# Interface variants of a minibinder against Treponema Csm2

The starting design is a 74-residue minibinder that lays its first helix across a largely helical surface of the Treponema CRISPR system Cms protein Csm2.

Starting design: GLKELRQDLIEMYEFFSQQWHNAKWLLEVILEPSEPGDKDDAAEAKRLRAKMRGLAAKMYTTQKKIDAVERLLQ

Target sequence: MGDGRNGNQQYYGNRNGGGFQKNSFEDKSETPNPVKITSFYKADGKTVQEDLFDSVALNVAKSFKGKNIGVTSTQLRRIFDEVKRFEQILSLQENQWEKQLPYIKMIKSKVAYSVARAAKQKSEEKGVYKNLEAFISSGIDLIKTQEDYHIFVNLFEAAYGFYYELAPSNCR

Predicted complex (target, then binder):
Amino acid sequence: MGDGRNGNQQYYGNRNGGGFQKNSFEDKSETPNPVKITSFYKADGKTVQEDLFDSVALNVAKSFKGKNIGVTSTQLRRIFDEVKRFEQILSLQENQWEKQLPYIKMIKSKVAYSVARAAKQKSEEKGVYKNLEAFISSGIDLIKTQEDYHIFVNLFEAAYGFYYELAPSNCR
Amino acid sequence: GLKELRQDLIEMYEFFSQQWHNAKWLLEVILEPSEPGDKDDAAEAKRLRAKMRGLAAKMYTTQKKIDAVERLLQ
């Protein structure tokens, strides 16, 4: 009478043998919580958070996937390449920040468009694409200066690097 | 003067370049492999390609004007 809870799935009572492992039957629909970035800095407003490019970036990357679903490498790379394009413009040309900032903010609408199309293709993946959108949108909303942008790019690059290994094989 | 004209032309080129890159980005989203193509996607891809061709022509013309102004400033 005790083994059902320890060894077999239980809790809805269809087993006969106990319930089932809920997470096993719902892998495709399982979506982690979004990670929204609220600040790049410590309380002094100047010092980058010690874990921003480490545990924060890792948690961001984890939010892009469930067990068997995730943001595709193609989609993530497309957005990252656009972010890097602006970084290259800013690094190679002086006095570009004010001119580029509106187009950098347009990344939010480009991501929203891409997320809507991806979700239309596979509705069960909508949640992980909404998590990607939440990260990008919250990060861009924090950007006031060129230095903020460079920090955001580094954060995204770190998350992208973690995701390379985390992504499910069917999303590569 | 010529220096101001050069700067105005550079800004014009950059404006066309931003629009070209935005159109290319949207085109790549539409062309991502997926279910058989939507008729609306084909029409939108056609519009984006035409927009990119027009912007490329404007960028080319603007670059030629920049080159001419730079030769005059030597």
């Amino acid at each position: 009478m005790g083994d059902g809870r320890n060894g077999n799935q239980q809790y809805y009572g269809n087993r006969n043998g106990g319930g089932f492992q809920k997470n096993s039957f719902e892998d495709k629909s399982e979506t982690p919580n979004p990670v929204k970035i609220t600040s790049f800095y410590k309380a002094d407003g100047k010092t980058v958070q010690e874990d921003l490019f480490d545990s924060v970036a890792l948690n961001v990357a984890k939010s892009f996937k469930g067990k068997n679903i995730g943001v595709t490498s193609t989609q993530l790379r497309r957005i990252f390449d656009e972010v890097k394009r602006f970084e290259q413009i800013l690094s190679l040309q002086e006095n570009q920040w004010e001119k580029q900032l509106p187009y950098i903010k347009m990344i939010k609408s480009k991501v929203a468009y891409s997320v809507a199309r991806a979700a239309k293709q596979k509705s069960e993946e909508k949640g992980v694409y909404k998590n990607l959108e939440a990260f990008i949108s919250s990060g861009i909303d924090l950007i006031k200066t060129q230095e903020d942008y460079h920090i955001f790019v580094n954060l995204f690059e770190a998350a992208y690097g973690f995701y390379y290994e985390l992504a499910p094989s069917n999303c590569r | 003067g010529l220096k101001e004209l050069r700067q105005d032309l550079i800004e014009m080129y950059e404006f066309f370049s931003q629009q070209w890159h935005n159109a290319k980005w949207l085109l790549e989203v539409i062309l991502e492999p997926s279910e058989p193509g939507d008729k609306d996607d084909a029409a939108e891809a056609k519009r984006l390609r035409a927009k990119m061709r027009g912007l490329a022509a404007k960028m080319y013309t603007t670059q030629k004007k920049i080159d001419a102004v730079e030769r005059l400033l030597q």

Binder Trp25 sits among target Arg78, Ile79, Glu82 and Lys110. On one side, binder Gln18 and His21 meet target Tyr103 and Arg85, respectively. On the other, binder Leu26 and Val29 rest against target Tyr113, and binder Glu32, Asp38 and Asp41 pair with target Arg78, Lys120 and Arg117. All structures are modeled, and every effect on binding is predicted rather than measured.

## Candidate 1: p.Gln18His

Binder Gln18, in the first helix, hydrogen-bonds to target Gln100 and leans on target Tyr103. With histidine here, predicted affinity is essentially unchanged, and the starting design remains the current lead. His18 keeps the tyrosine contact but loses the hydrogen bond, suggesting that this bond contributes little in this setting.

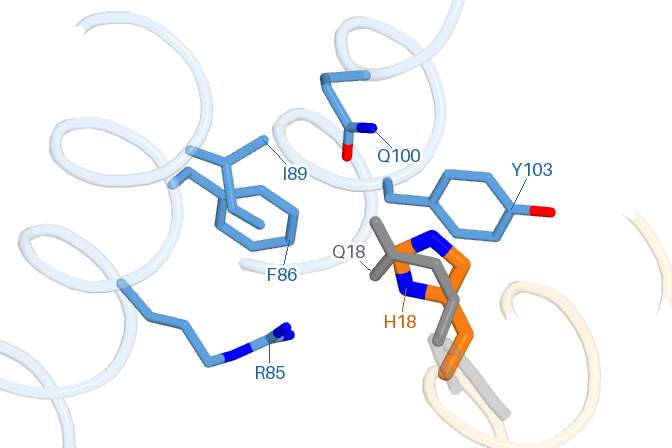
Close-up of p.Gln18His, with the old side chain gray, the new one orange, and target residues including Gln100 and Tyr103 blue. Dashes in these pictures mark polar contacts in a single prediction; some don't hold up in repeat predictions, and the text doesn't count them.

## Candidate 2: p.Pro33Thr

Binder Pro33, late in the first helix, makes no consistent target contact. Threonine comes out ahead in the prediction and is carried forward. Thr33 lies against target Arg117 and hydrogen-bonds to it. Elsewhere, binder Trp25 gains a hydrogen bond to the target Lys110 backbone, binder Glu28 pairs with target Arg78, and binder Glu32 meets target Gln75, although binder Asn22 loses its packing against target Lys110. The benefit may reflect both the new polar contact and a resettling of the helix without proline's backbone constraint.

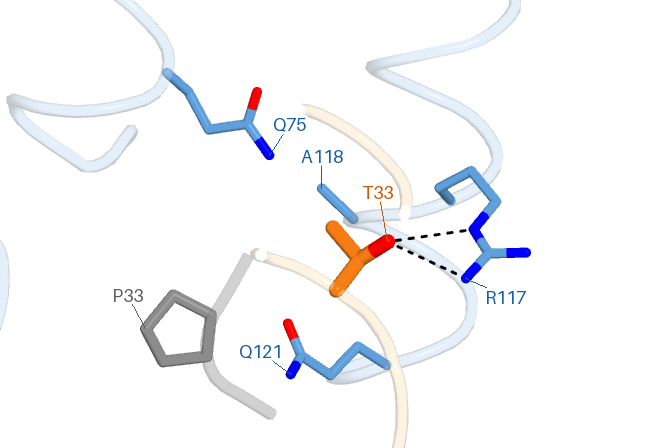
The p.Pro33Thr site near target Gln75, Arg117 and Gln121, with the old binder overlaid on the new pose.

## Candidate 3: p.Gln18Met

Methionine replaces binder Gln18, which still contacts target Gln100 and Tyr103. The candidate is level with the current lead in the prediction and is set aside. Met18 retains only the tyrosine packing, which again appears sufficient to match glutamine. The salt bridge to target Lys99 passes from binder Glu11 to Glu14, and binder Glu32 leaves target Gln75.

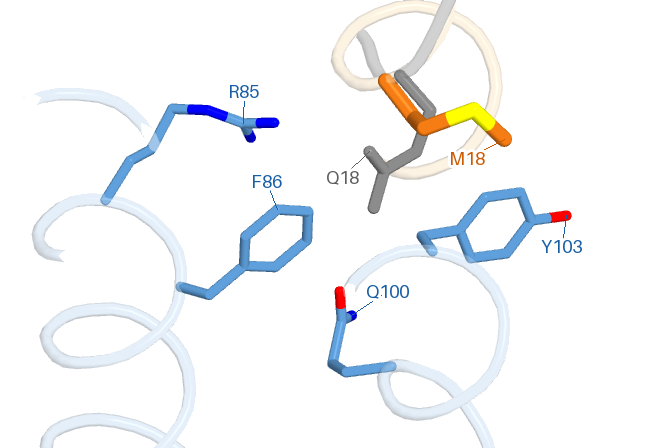
The p.Gln18Met site with target Arg85, Phe86, Gln100 and Tyr103.

## Candidate 4: p.Phe15Val

Binder Phe15, in the first helix, only grazes target Tyr103. Shrinking it to valine leaves predicted affinity about the same, so phenylalanine stays. Val15 has no persistent target contact, while binder Glu14 gains a salt bridge to target Lys99. The ring probably adds little to the interface.

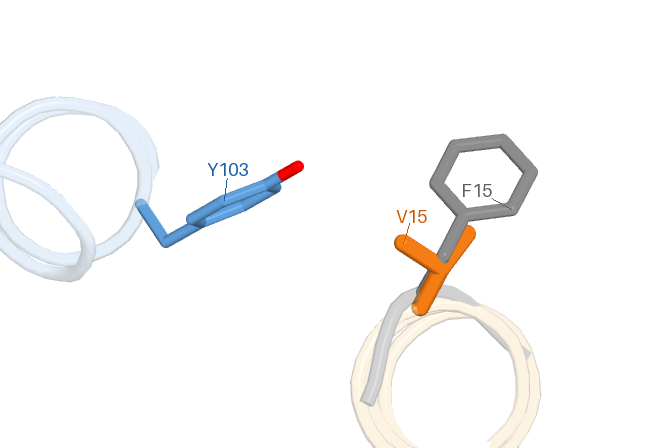
The p.Phe15Val site beside target Tyr103.

## Candidate 5: p.Glu11Asp

This mutation shortens binder Glu11, a first-helix residue salt-bridged to target Lys99. The prediction shows no clear difference, and the current lead stands. Asp11 preserves the bridge, and binder Glu14 also pairs with that lysine. Either acid apparently serves in this background.

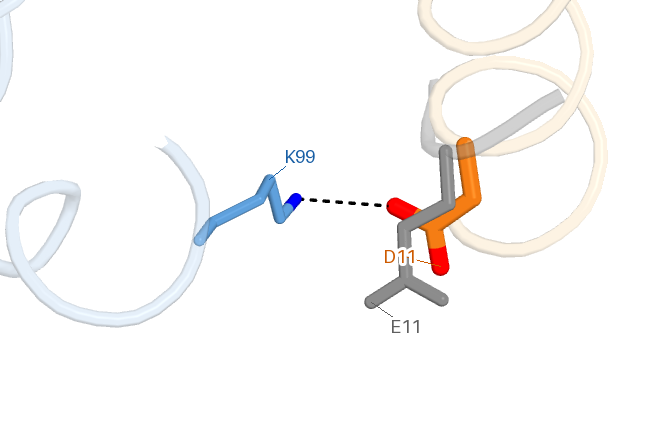
The p.Glu11Asp site with target Lys99.

## Candidate 6: p.Gln18Asn

Asparagine shortens binder Gln18, the neighbor of target Gln100 and Tyr103, while keeping its amide. Predicted affinity is higher, and this candidate becomes the current lead. Asn18 preserves those contacts and adds a hydrogen bond to target Arg85, suggesting that the shorter amide fits better between its polar partners. Binder Glu11 and Asn22 gain packing against target Lys99 and Lys110, respectively, and binder Glu14 hydrogen-bonds to target Gln93. Binder Glu32 loses contact with target Thr74 and Gln75.

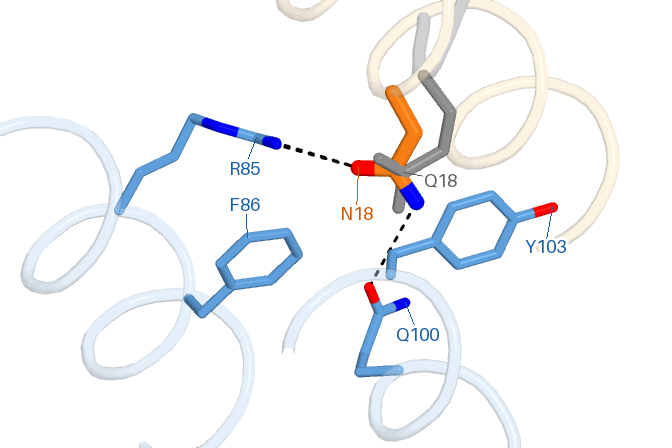
The p.Gln18Asn site among target Arg85, Phe86, Gln100 and Tyr103.

## Candidate 7: p.His21Glu

Binder His21 rests against target Arg85 from the middle of the first helix. Glutamate comes out far behind in the prediction and is dropped. Glu21 keeps the packing and forms a salt bridge with the arginine, but also sits close to the negatively charged target Glu82. Binder Asn22 loses its packing against target Lys110. Charge repulsion may contribute to the penalty, as may removal of the histidine ring.

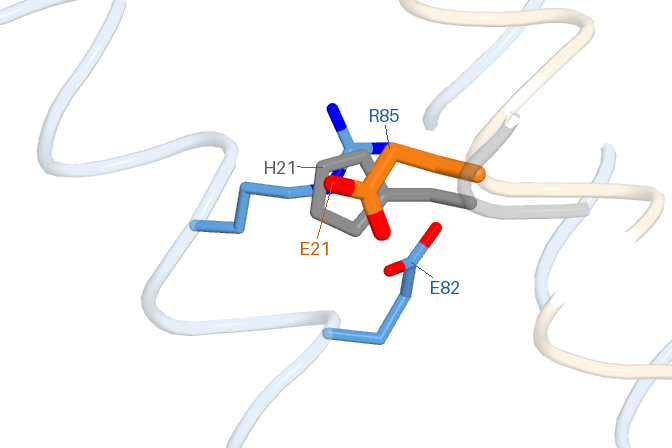
The p.His21Glu site with target Glu82 and Arg85.

## Candidate 8: p.Ser17Phe

Phenylalanine replaces binder Ser17, a first-helix residue in marginal contact with target Arg85. Predicted affinity is much lower, and serine is retained. Phe17 likewise only brushes the arginine, while binder Glu11 loses its hold on target Lys99 and binder Glu14 its hydrogen bond to target Gln93. The bulky ring may disturb how this stretch of helix sits without offering useful packing in return.

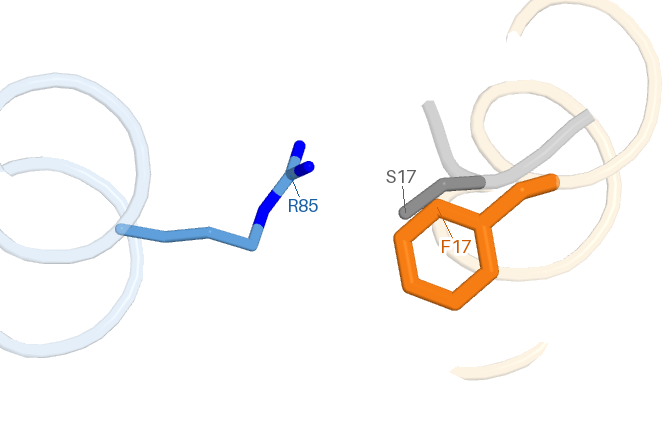
The p.Ser17Phe site near target Arg85.

## Candidate 9: p.His21Gln

Binder His21, lying against target Arg85, is changed to neutral glutamine. The candidate falls far behind the current lead in the prediction and is discarded. Gln21 still lies against the arginine, so the contacts do not explain the loss. Because both glutamine and glutamate fare poorly, charge alone is an unlikely cause, and the flat imidazole ring may matter in itself.

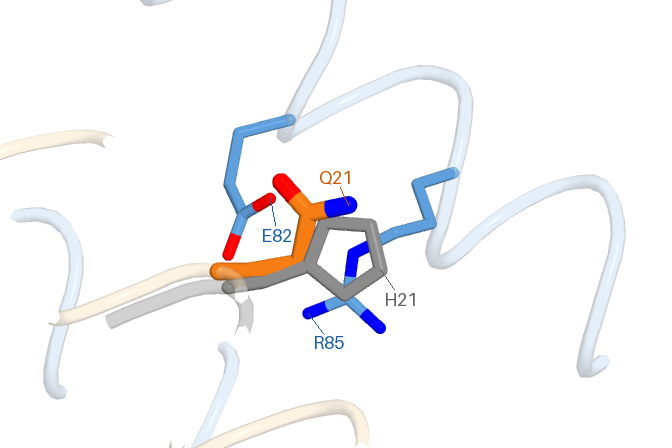
The p.His21Gln site beside target Glu82 and Arg85.

## Candidate 10: p.Glu11Asp

Binder Glu11 now has packing as well as a salt bridge with target Lys99. In this background, which includes binder Asn18, aspartate gives higher predicted affinity and is adopted. Asp11 maintains those interactions and adds a hydrogen bond to Gln96 in a target loop. That bond is absent in candidate 5, so the shorter acid's value probably depends on how neighboring residues position the helix.

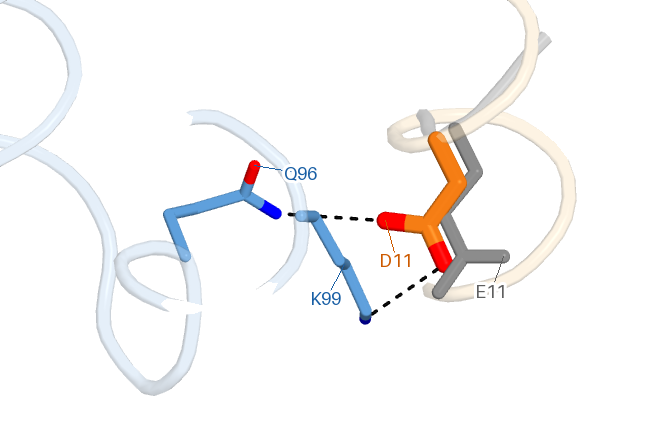
The p.Glu11Asp site with target Gln96 and Lys99.

## Candidate 11: p.Trp25Tyr

Binder Trp25 nestles among target Arg78, Ile79, Glu82, Lys110 and Val111, hydrogen-bonding to the target's Ser114 and Lys110 backbone. Tyrosine yields similar predicted affinity and is not carried forward. Tyr25 reproduces everything except the valine contact, and binder Glu28 gains packing against target Arg78. The site seems to accept either aromatic ring with its hydrogen-bonding group.

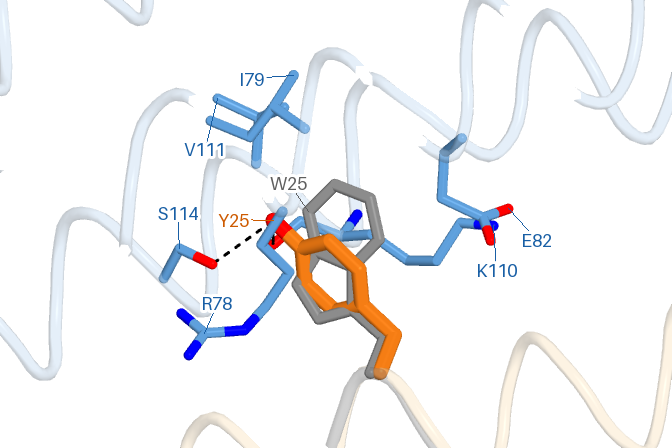
The p.Trp25Tyr site among target Arg78, Ile79, Glu82, Lys110, Val111 and Ser114.

## Candidate 12: p.Asn18Asp

Binder Asn18 hydrogen-bonds to target Arg85 and Gln100 and contacts target Tyr103. Its charged counterpart, aspartate, comes out behind in the prediction, so asparagine stays. Asp18 forms a salt bridge with the arginine and keeps the tyrosine contact, but loses the bond to the glutamine. Binder Asn22 also disengages from target Lys110. Since histidine and methionine give up the target Gln100 bond without penalty in earlier backgrounds, the cost may come from placing a charge here or from the accompanying losses.

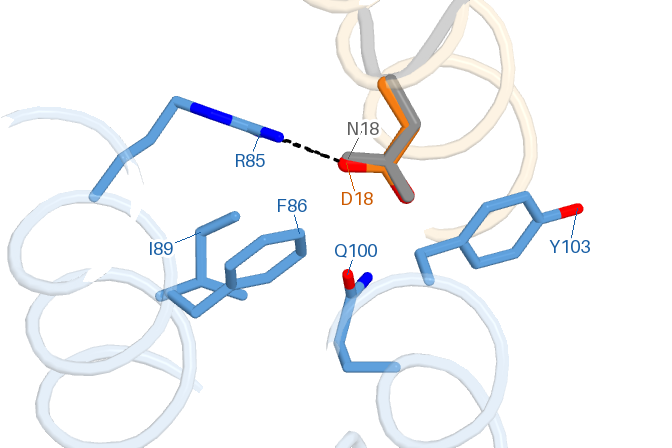
The p.Asn18Asp site with target Arg85, Gln100 and Tyr103.

## Candidate 13: p.Gln7Glu

Binder Gln7, early in the first helix, skims target Gln96 and Lys99. Predicted affinity hardly moves with glutamate, and the current lead is kept. Glu7 finds no stable partner, and binder Glu14 loses its hydrogen bond to target Gln93. The position is probably too peripheral to exploit the nearby lysine's charge.

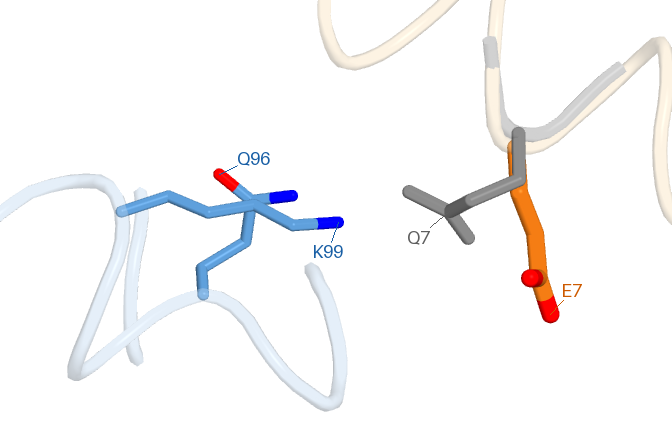
The p.Gln7Glu site near target Gln96 and Lys99.

## Candidate 14: p.Glu14Leu

Leucine replaces binder Glu14, a first-helix residue that touches target Ile89 and hydrogen-bonds to target Gln93. The candidate comes out ahead in the prediction and becomes the current lead. Leu14 gives up the hydrogen bond and settles against target Ile89 and Gln96. A nonpolar side chain plausibly suits the isoleucine better and avoids the cost of stripping water from a carboxylate.

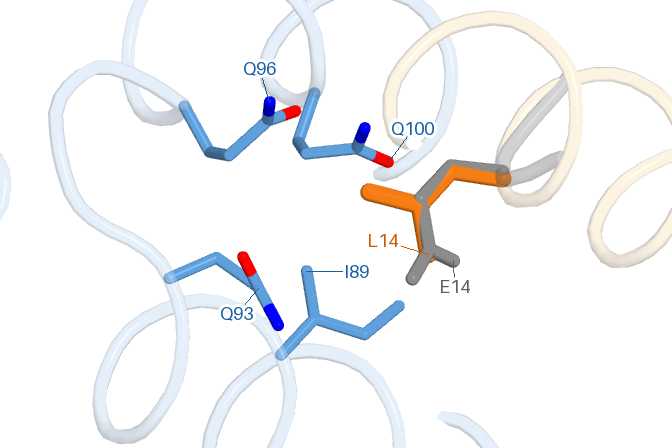
The p.Glu14Leu site with target Ile89, Gln93, Gln96 and Gln100.

## Candidate 15: p.Gln7Val

Binder Gln7, at the fringe of target Gln96 and Lys99, is changed to valine. The prediction is effectively a tie, and glutamine remains. Val7 makes only glancing contact with the lysine, consistent with a minor role for this position.

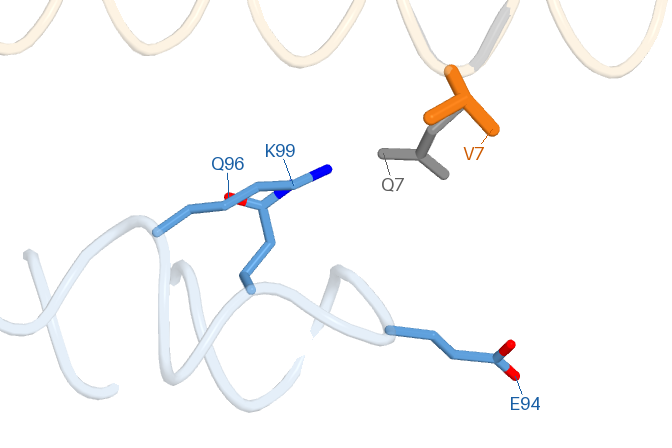
The p.Gln7Val site near target Glu94, Gln96 and Lys99.

## Candidate 16: p.Asn22Arg

Binder Asn22, in the first helix, lies against target Lys110 and hydrogen-bonds to it. Arginine leaves predicted affinity about where it is and is not adopted. Arg22 keeps the packing without the hydrogen bond, which suggests that this bond alone is dispensable.

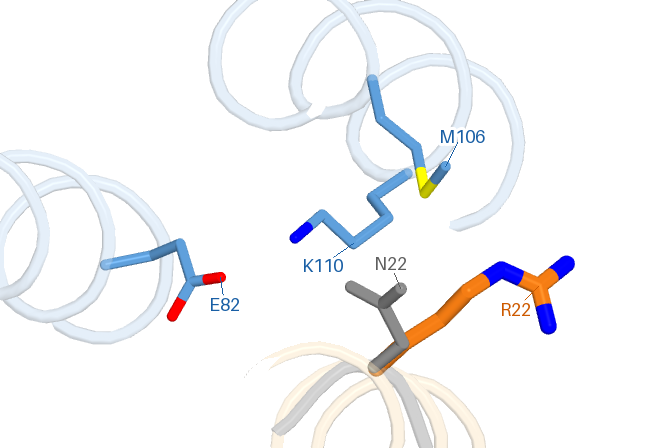
The p.Asn22Arg site with target Glu82, Met106 and Lys110.

## The design carrying p.Glu11Asp/p.Glu14Leu/p.Gln18Asn/p.Pro33Thr

Candidate 14 is the best overall, with much higher predicted affinity than the starting design and a confidently modeled interface.

Final sequence: GLKELRQDLIDMYLFFSNQWHNAKWLLEVILETSEPGDKDDAAEAKRLRAKMRGLAAKMYTTQKKIDAVERLLQ

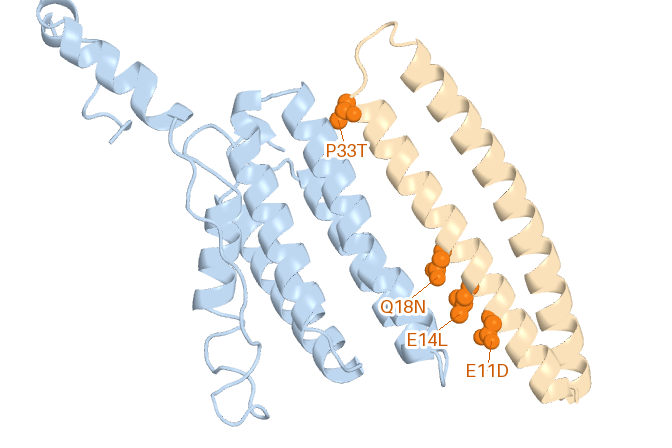
The whole final complex, with the target pale blue, the binder pale orange and side chains that differ from the start as orange spheres.

Against this target, the predictions favor a helix centered on a hydrogen-bonding aromatic residue at binder position 25, either tryptophan or tyrosine. Beside target Arg85, they favor histidine at binder position 21 and the short, neutral amide of asparagine at 18. Farther along, they prefer leucine at binder position 14 against target Ile89 and, with binder Asn18 present, aspartate at 11 for target Gln96 and Lys99. At the opposite end, binder Thr33 suits target Arg117. Nonpolar binder Leu26 and Val29 cover target Tyr113, and acidic binder Glu28, Glu32 and Asp41 pair with target arginines, although these positions are not varied here.

The predictions disfavor glutamate or glutamine at binder position 21, bulky phenylalanine at 17 and aspartate at 18. In particular, a new salt bridge to target Arg85 does not make up for replacing binder His21 or Asn18. The substitutions examined at binder positions 7, 15 and 22 make little predicted difference.